A nanobody against a Bacteroidota RNA methyltransferase

The target is an RNA methyltransferase from Bacteroidota, possibly just one domain of it: MAYNENTVQRIRGFLQHTGMDFYEKEMFRGICFMVDDKMCCAAHIDKASGANYLLCRIGDEAYAGALEKDYVIPMEFTGKSMKGYVYVIEDGFRSAKDLAYWLQLCVDFNPFAKRSKRK

The starting nanobody, numbered sequentially along the chain, is: QVQLQESGGGLVQAGGSLRLSCAASGNLFGVVMSGWYRQAPGKEREFVASILSGGDTVYADSVKGRFTISRDNAKNTVYLQMNSLKPEDTAVYYCAVKKLIVIGGVPVVRYWGQGTQVTVSS

A model of the two together, with the target as the first chain:
């Protein structure tokens, strides 16, 4: 599987509860949740280990604080940091409270997100 | 596999300075972040400082203005300059490296050093 179905259901439930219009876009390595045609968050799985993680678009304001967590990894693409994007490993979203924390950051940032090419 | 070796710890009086080093070896491809955490007896490990592959730095509020993280890419070594040390800085300091494997690999690989003791006496 390219994603953890339980994690996807948890994200779907959260977004449905907010009343936001969103759609899901299946990707090679996961499911991307789109809000206002912008990436809000994604659920990924590592094929080799089966490890479950999130990609969160939280924006510049929340970025530095998020990086203090040992379960948060900065996203890079082509050797360049994607400021405002972080990966969160399962330790950081196992509980409903922890998952909601990350998803709320994503939802809060999304209106300010600029449309960009996803790499 | 990444191996991390910390050095530079020791006993120092309050107000003093120490410089910690973390030498990294092995497969360093995909390293996106290097940094320092610390753990005092009976407490959880806490964030101290980090430096991203692009050079940006992040500091815990408790060390801002006193500690400086830097990197020497030629030596694959990360430094933590600790000035104006306080007894509450006493802890084992751990070097950490985070890798992101872009080619569909393990999304997060965290490597830890063995730790170096810093003791700040009053």
């Amino acid at each position: 599987m390219a994603y953890n179905e339980n994690t996807v259901q948890r994200i779907r439930g959260f977004l449905q509860h907010t009343g936001m219009d969103f759609y899901e876009k299946e990707m090679f390595r996961g499911i991307c949740f789109m809000v206002d045609d912008k990436m809000c968050c994604a659920a990924h799985i590592d094929k080799a280990s089966g490890a479950n993680y999130l990609l969160c678009r939280i924006g510049d304001e929340a970025y530095a604080g998020a990086l203090e967590k040992d379960y948060v990894i900065p996203m890079e693409f082509t050797g360049k940091s994607m400021k405002g994007y972080v990966y969160v490993i399962e330790d950081g979203f196992r509980s409903a409270k922890d998952l909601a924390y990350w998803l709320q950051l994503c939802v809060d940032f999304n209106p300010f997100a600029k449309r960009s090419k996803r790499k | 596999q990444v191996q991390l070796q910390e050095s530079g710890g020791g006993l120092v009086q309050a107000g003093g300075s120490l410089r910690l080093s973390c030498a990294a070896s092995g497969n360093l491809f995909g390293v996106v972040m290097s940094g320092w955490y610390r753990q005092a007896p009976g407490k959880e490990r806490e964030f101290v400082a980090s430096i991203l592959s692009g050079g940006d730095t992040v500091y815990a509020d408790s060390v801002k203005g006193r500690f400086t993280i830097s990197r020497d890419n030629a030596k694959n070594t990360v430094y933590l300059q600790m000035n104006s040390l306080k007894p509450e800085d006493t802890a084992v300091y751990y070097c950490a490296v985070k890798k992101l494997i872009v080619i569909g690999g393990v999304p997060v690989v965290r490597y830890w050093g063995q730790g170096t003791q810093v003791t700040v006496s009053s």

Every structure and effect described here is predicted, and none rests on a binding measurement.

We begin with D56G in the binder's CDR2 and V108F in its CDR3, a variant that is predicted to bind better than the start. Position 56 has no steady contact before or after. At 108, valine lies against the target's I73 and I89, and the larger phenylalanine also reaches Y71. Covering more of this hydrophobic patch may help, but contacts shift elsewhere too, and we can't divide the credit. Both changes enter the baseline, our best design so far.

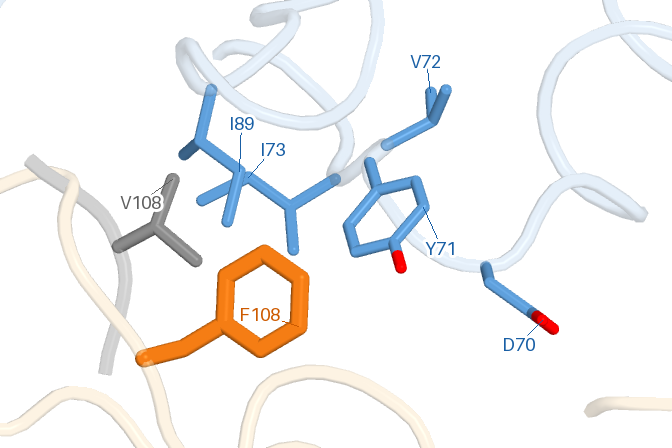
V108F beside target residues Y71, I73 and I89, with the old side chain gray, the new one orange and the target's residues blue. These views use one predicted model apiece and draw its polar contacts as dashes; some don't hold up in repeat predictions, and the text doesn't count them.

Next, Y59I in CDR2 with F108L scores below the baseline. The binder's Y59 only grazes the target's E68, and isoleucine makes no steady contact. Leucine at 108 keeps Y71 and I73 but lets go of I89, while the binder's nearby V106 loses its hold on the target's D46, Y53 and Y87. A looser CDR3 may be the cost, and the baseline stays.

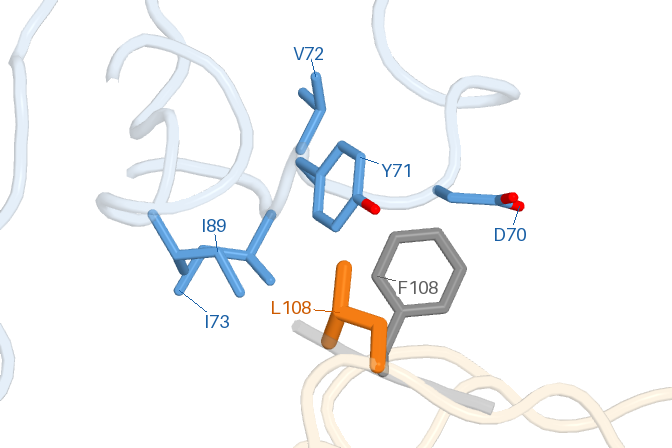
F108L near target residues Y71, I73 and I89, with the old binder laid onto the new pose.

Combining L52Q in CDR2 with F108V gives a predicted gain. Leucine at 52 rests against the target's L67 and P74. Glutamine keeps P74 and uses its amide to hydrogen bond with Y63 and S81. The restored V108 just brushes its hydrophobic patch, the pose shifts, and the binder's framework Y37 gains a hydrogen bond to the target's E68. The new polar contacts plausibly outweigh the lost packing. Our baseline is now the start plus D56G and L52Q.

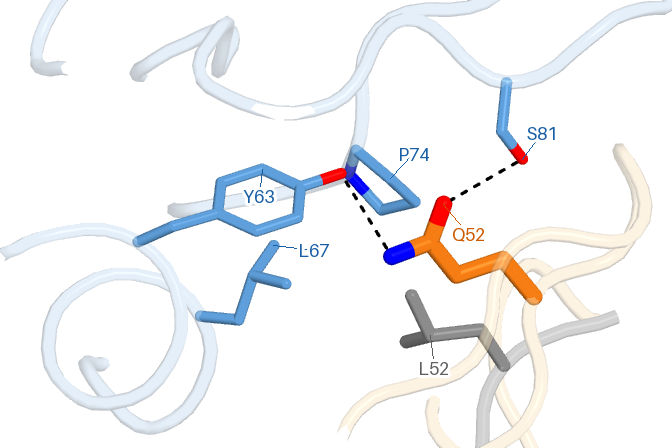
L52Q among target residues Y63, L67, P74 and S81.

Now take Q52L with L100W in CDR3, which is predicted to bind far worse. Tryptophan settles against the target's Y53 and I73, which L100 only skims. But leucine at 52 can't make glutamine's hydrogen bonds, and the binder's G54 loses its backbone bonds to the target's S81. The added packing apparently doesn't pay for the weakened CDR2 network, so neither change is kept.

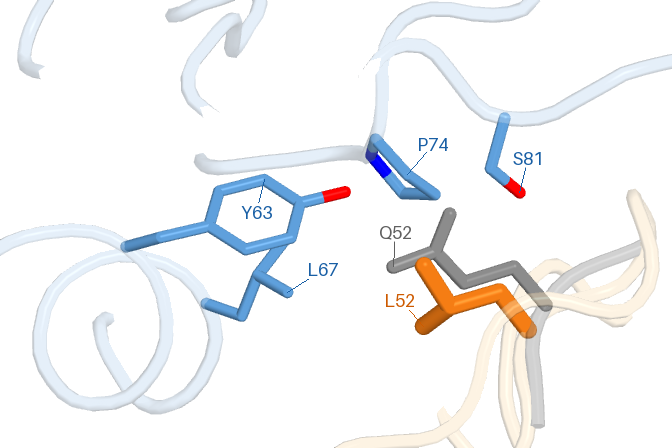
Q52L among target residues Y63, L67, P74 and S81.

G54L in CDR2 with R110E in CDR3 brings a large predicted loss. The variant has no reliable placement on the target, so we can reason only from the baseline. There, the binder's G54 makes backbone hydrogen bonds to the target's E76 and S81, and its R110 bonds to the backbone of E68. A side chain at 54 may disturb that close approach, and glutamate at 110 would put a negative charge near an acidic residue.

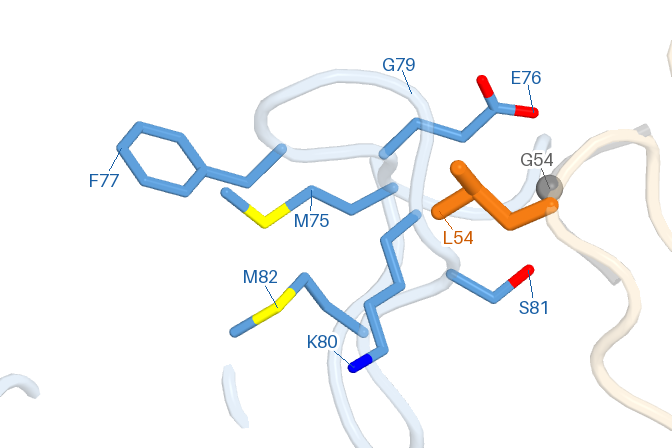
G54L laid onto the earlier design's pose, near target residues E76, G79, K80 and S81.

The pair G54V and K98G also scores far below the baseline, with no trustworthy pose. The binder's K98, in CDR3, normally hydrogen bonds to the target's backbone at L67, K69 and V72. An ammonium group suits such a cluster of carbonyl oxygens, and glycine offers no substitute. Branched valine may also strain the backbone at 54, so either change could be responsible.

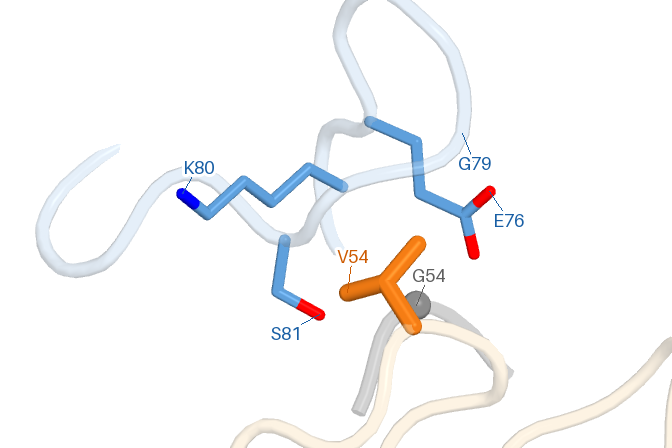
G54V laid onto the earlier design's pose, near target residues E76, G79, K80 and S81.

With L100Y and R110N, the predicted loss is again large, and the binding mode is uncertain. Tyrosine adds bulk where leucine lightly meets the target's Y53, I73 and I89. Asparagine is shorter than arginine and uncharged, so it may fail to reach the target's E68.

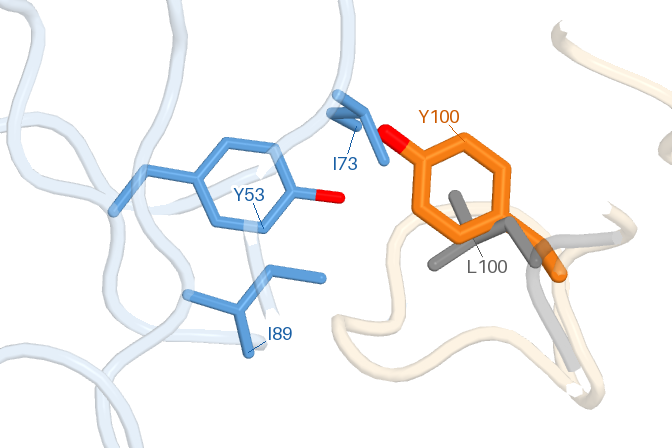
L100Y laid onto the earlier design's pose, near target residues Y53, I73 and I89.

Our next variant, P107K in CDR3 with R110G, is predicted to bind much worse. It can't be placed with confidence. The baseline's P107 has no steady contact, though it may shape the loop, while glycine at 110 removes the side chain that bonds to the target's E68. Every replacement of R110 has accompanied a large loss, which suggests that it matters, although it never changes alone.

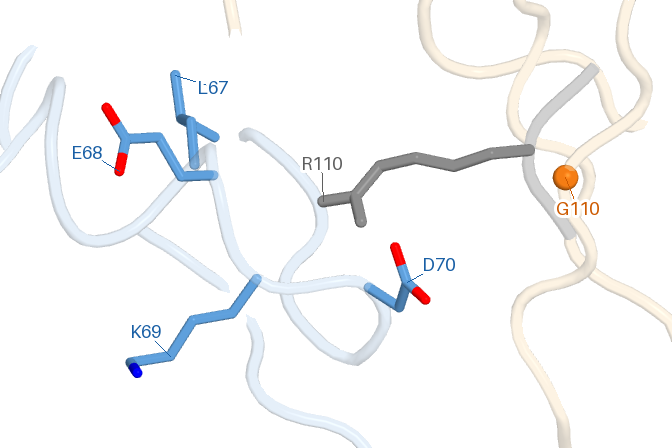
R110G beside target residues L67, E68, K69 and D70.

What about V58A in CDR2 with K98R? This scores far below the baseline, and no dependable pose emerges. Alanine trims a side chain that sits against the target's Y63 and A64. Arginine keeps the charge at 98, but its broad, flat tip may not fit the backbone site that lysine occupies.

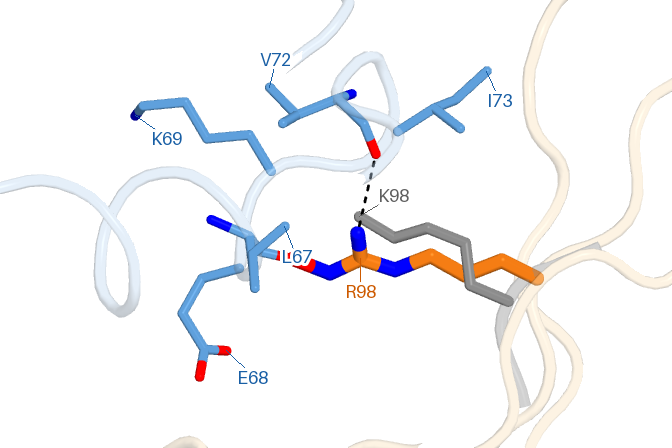
K98R beside target residues L67, K69 and V72.

M33E in CDR1 together with Q52L produces a large predicted loss and no convincing complex. The binder's M33 covers the target's L67 and P74, a nonpolar surface where a carboxylate would be costly to bury. Leucine at 52 once more gives up the hydrogen bonds to Y63 and S81.

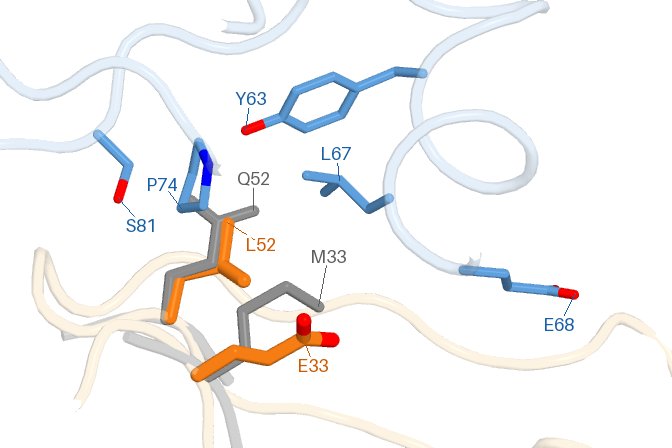
Q52L and M33E near target residues Y63, L67, E68, P74 and S81.

Two prolines, V58P and K98P, are predicted to make binding far worse. The pose is again unresolved. Proline at 98 can't donate lysine's hydrogen bonds, and at 58 it replaces the valine that meets the target's Y63 and A64. Either could also distort the nanobody's own backbone.

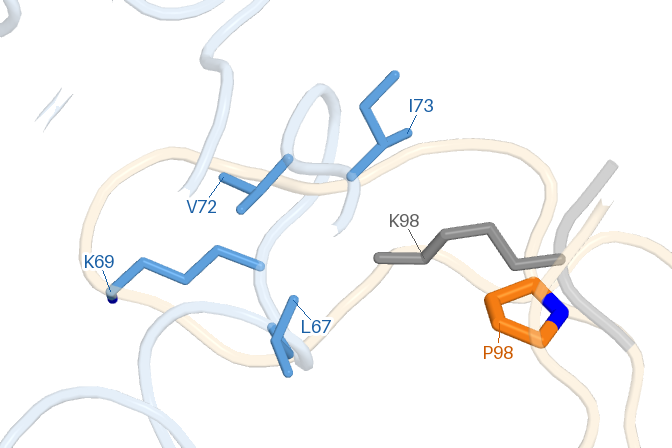
K98P laid onto the earlier design's pose, near target residues L67, K69 and V72.

S53P in CDR2 with V108T scores far lower as well, without a reliable pose. The binder's S53 hydrogen bonds to the target's E76, and proline both removes the hydroxyl and constrains the loop next to G54. Threonine is about valine's size but brings a polar group toward the target's Y71, I73 and I89.

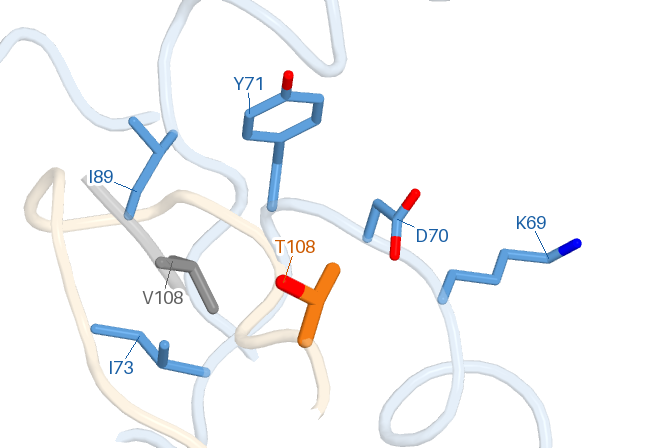
V108T laid onto the earlier design's pose, near target residues Y71, I73 and I89.

We turn to V102T and P107Y, both in CDR3, and this variant is predicted to bind better. Threonine sits more firmly than valine against the target's S49, and a small polar residue seems reasonable beside a serine, though no hydrogen bond appears. Tyrosine at 107 lightly touches the target's I89, where proline had no steady partner. These modest contacts don't fully explain the gain. Both changes join the baseline.

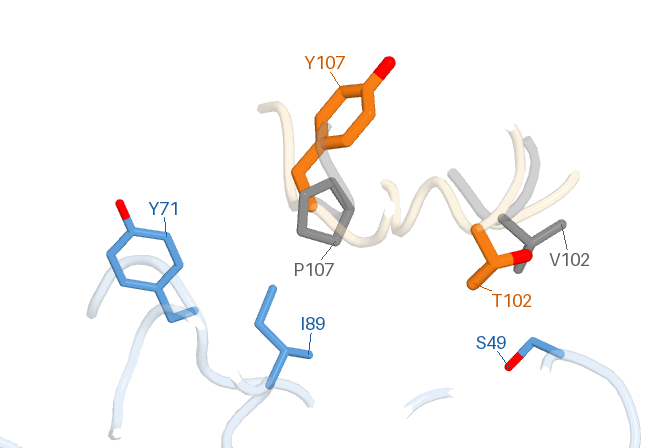
V102T and P107Y with target residues S49, Y71 and I89.

Against this new baseline, G54F with L100R is a predicted loss. Arginine forms a salt bridge with the target's D46 and a hydrogen bond with Y53, and phenylalanine lies along E76, G79 and K80. So a large residue can be accommodated at 54, but glycine's backbone bonds disappear, along with the bond from the binder's S53 to E76. The new contacts seem to be worth less than the old ones.

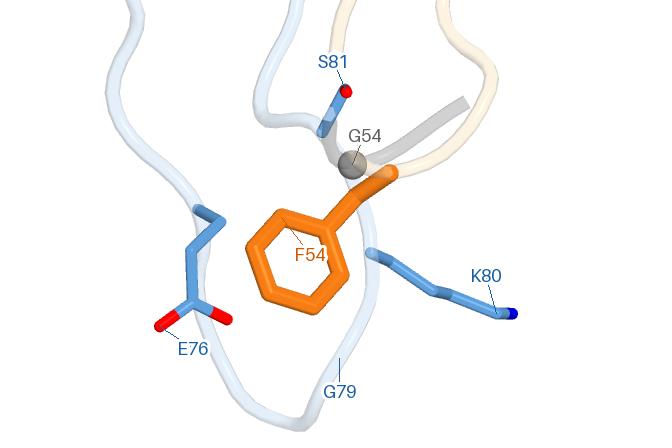
G54F beside target residues E76, G79, K80 and S81.

Q52T with V106F in CDR3 scores below the baseline. Phenylalanine adds the target's D46 and Y53 to valine's contacts with A51 and I89. Threonine keeps P74 and finds a hydrogen bond to E76, but it doesn't reach Y63 or S81, and the binder's G54 and G56 lose their backbone bonds to S81 too. This suggests that glutamine's length matters as well as its polarity.

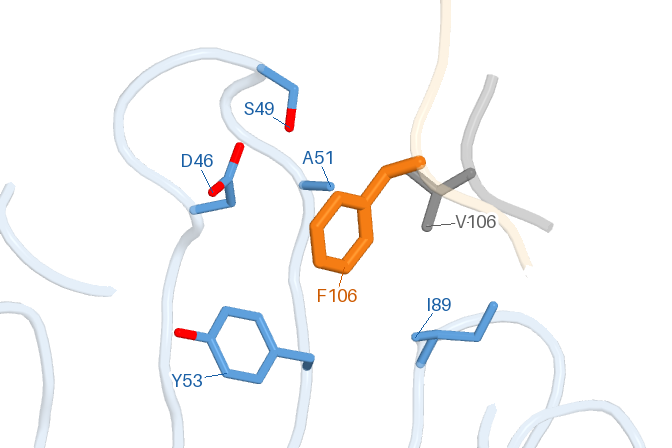
V106F among target residues D46, A51, Y53 and I89.

For V32A in CDR1 with K98R, the predicted loss is large, and no credible pose remains. Alanine shrinks the side chain that covers the target's I73 and P74. Arginine at 98 has now fared badly with different partners, which hints that positive charge alone isn't enough there.

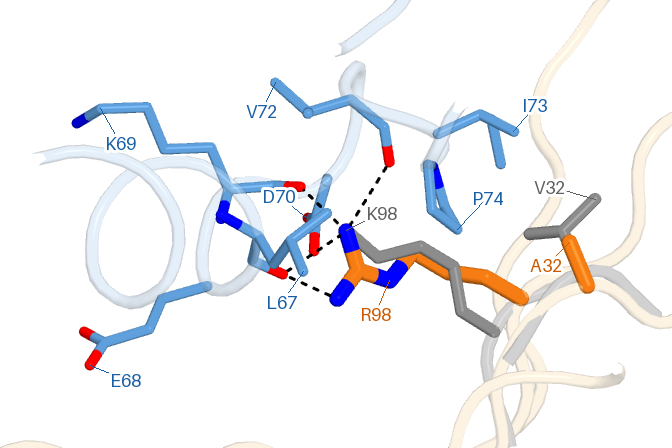
K98R and V32A near target residues L67, K69, V72, I73 and P74.

K99E with V108I, both in CDR3, is predicted to bind far worse. Isoleucine fits against the target's Y53, I73, Y87 and I89, more fully than valine does, and position 99 has no steady contact in either form. Elsewhere, the binder's V32 loses the target's I73, and G56 loses its bond to S81. The charge reversal might alter the loop, but the contacts don't account for so large a drop.

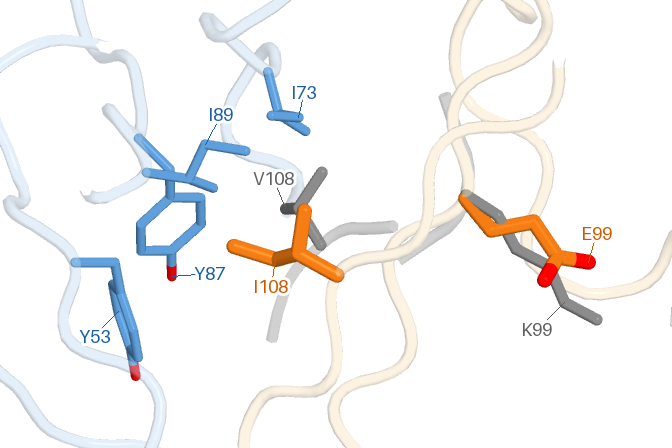
V108I near target residues Y53, I73, Y87 and I89, with the old binder laid onto the new pose.

The best design overall therefore carries L52Q, D56G, V102T and P107Y. It is predicted to bind far better than the start, with a confidently modelled interface.

Its sequence is: QVQLQESGGGLVQAGGSLRLSCAASGNLFGVVMSGWYRQAPGKEREFVASIQSGGGTVYADSVKGRFTISRDNAKNTVYLQMNSLKPEDTAVYYCAVKKLITIGGVYVVRYWGQGTQVTVSS

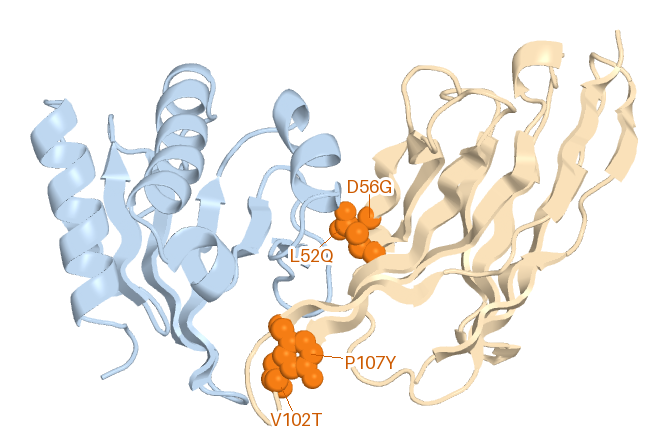
The whole final complex, with the target pale blue, the binder pale orange and the side chains that differ from the start as orange spheres.

So what does this target want from a binder? Remembering that changes came in pairs, the predictions favor a CDR2 rich in hydrogen bonds: glutamine at 52 reaching the target's Y63 and S81, serine at 53 meeting E76, and glycines at 54 and 56 bringing their backbones up to S81. In CDR3, they favor lysine at 98 for the target's backbone at L67, K69 and V72, and arginine at 110 for a hydrogen bond and salt bridge with E68, which the binder's framework Y37 and F47 also contact.

Around these anchors, the preferred design keeps the binder's nonpolar V32 and M33 over the target's L67, I73 and P74, its V58 against Y63 and A64, and its V106 against A51 and I89, with T102 and Y107 favored as a pair. The predictions argue against replacing K98, even with arginine, removing R110, adding a side chain at 54, or introducing acidic residues at 33, 99 or 110 and prolines at 53, 58 or 98. Above all, they discourage trading the CDR2 hydrogen bonds for extra CDR3 contacts.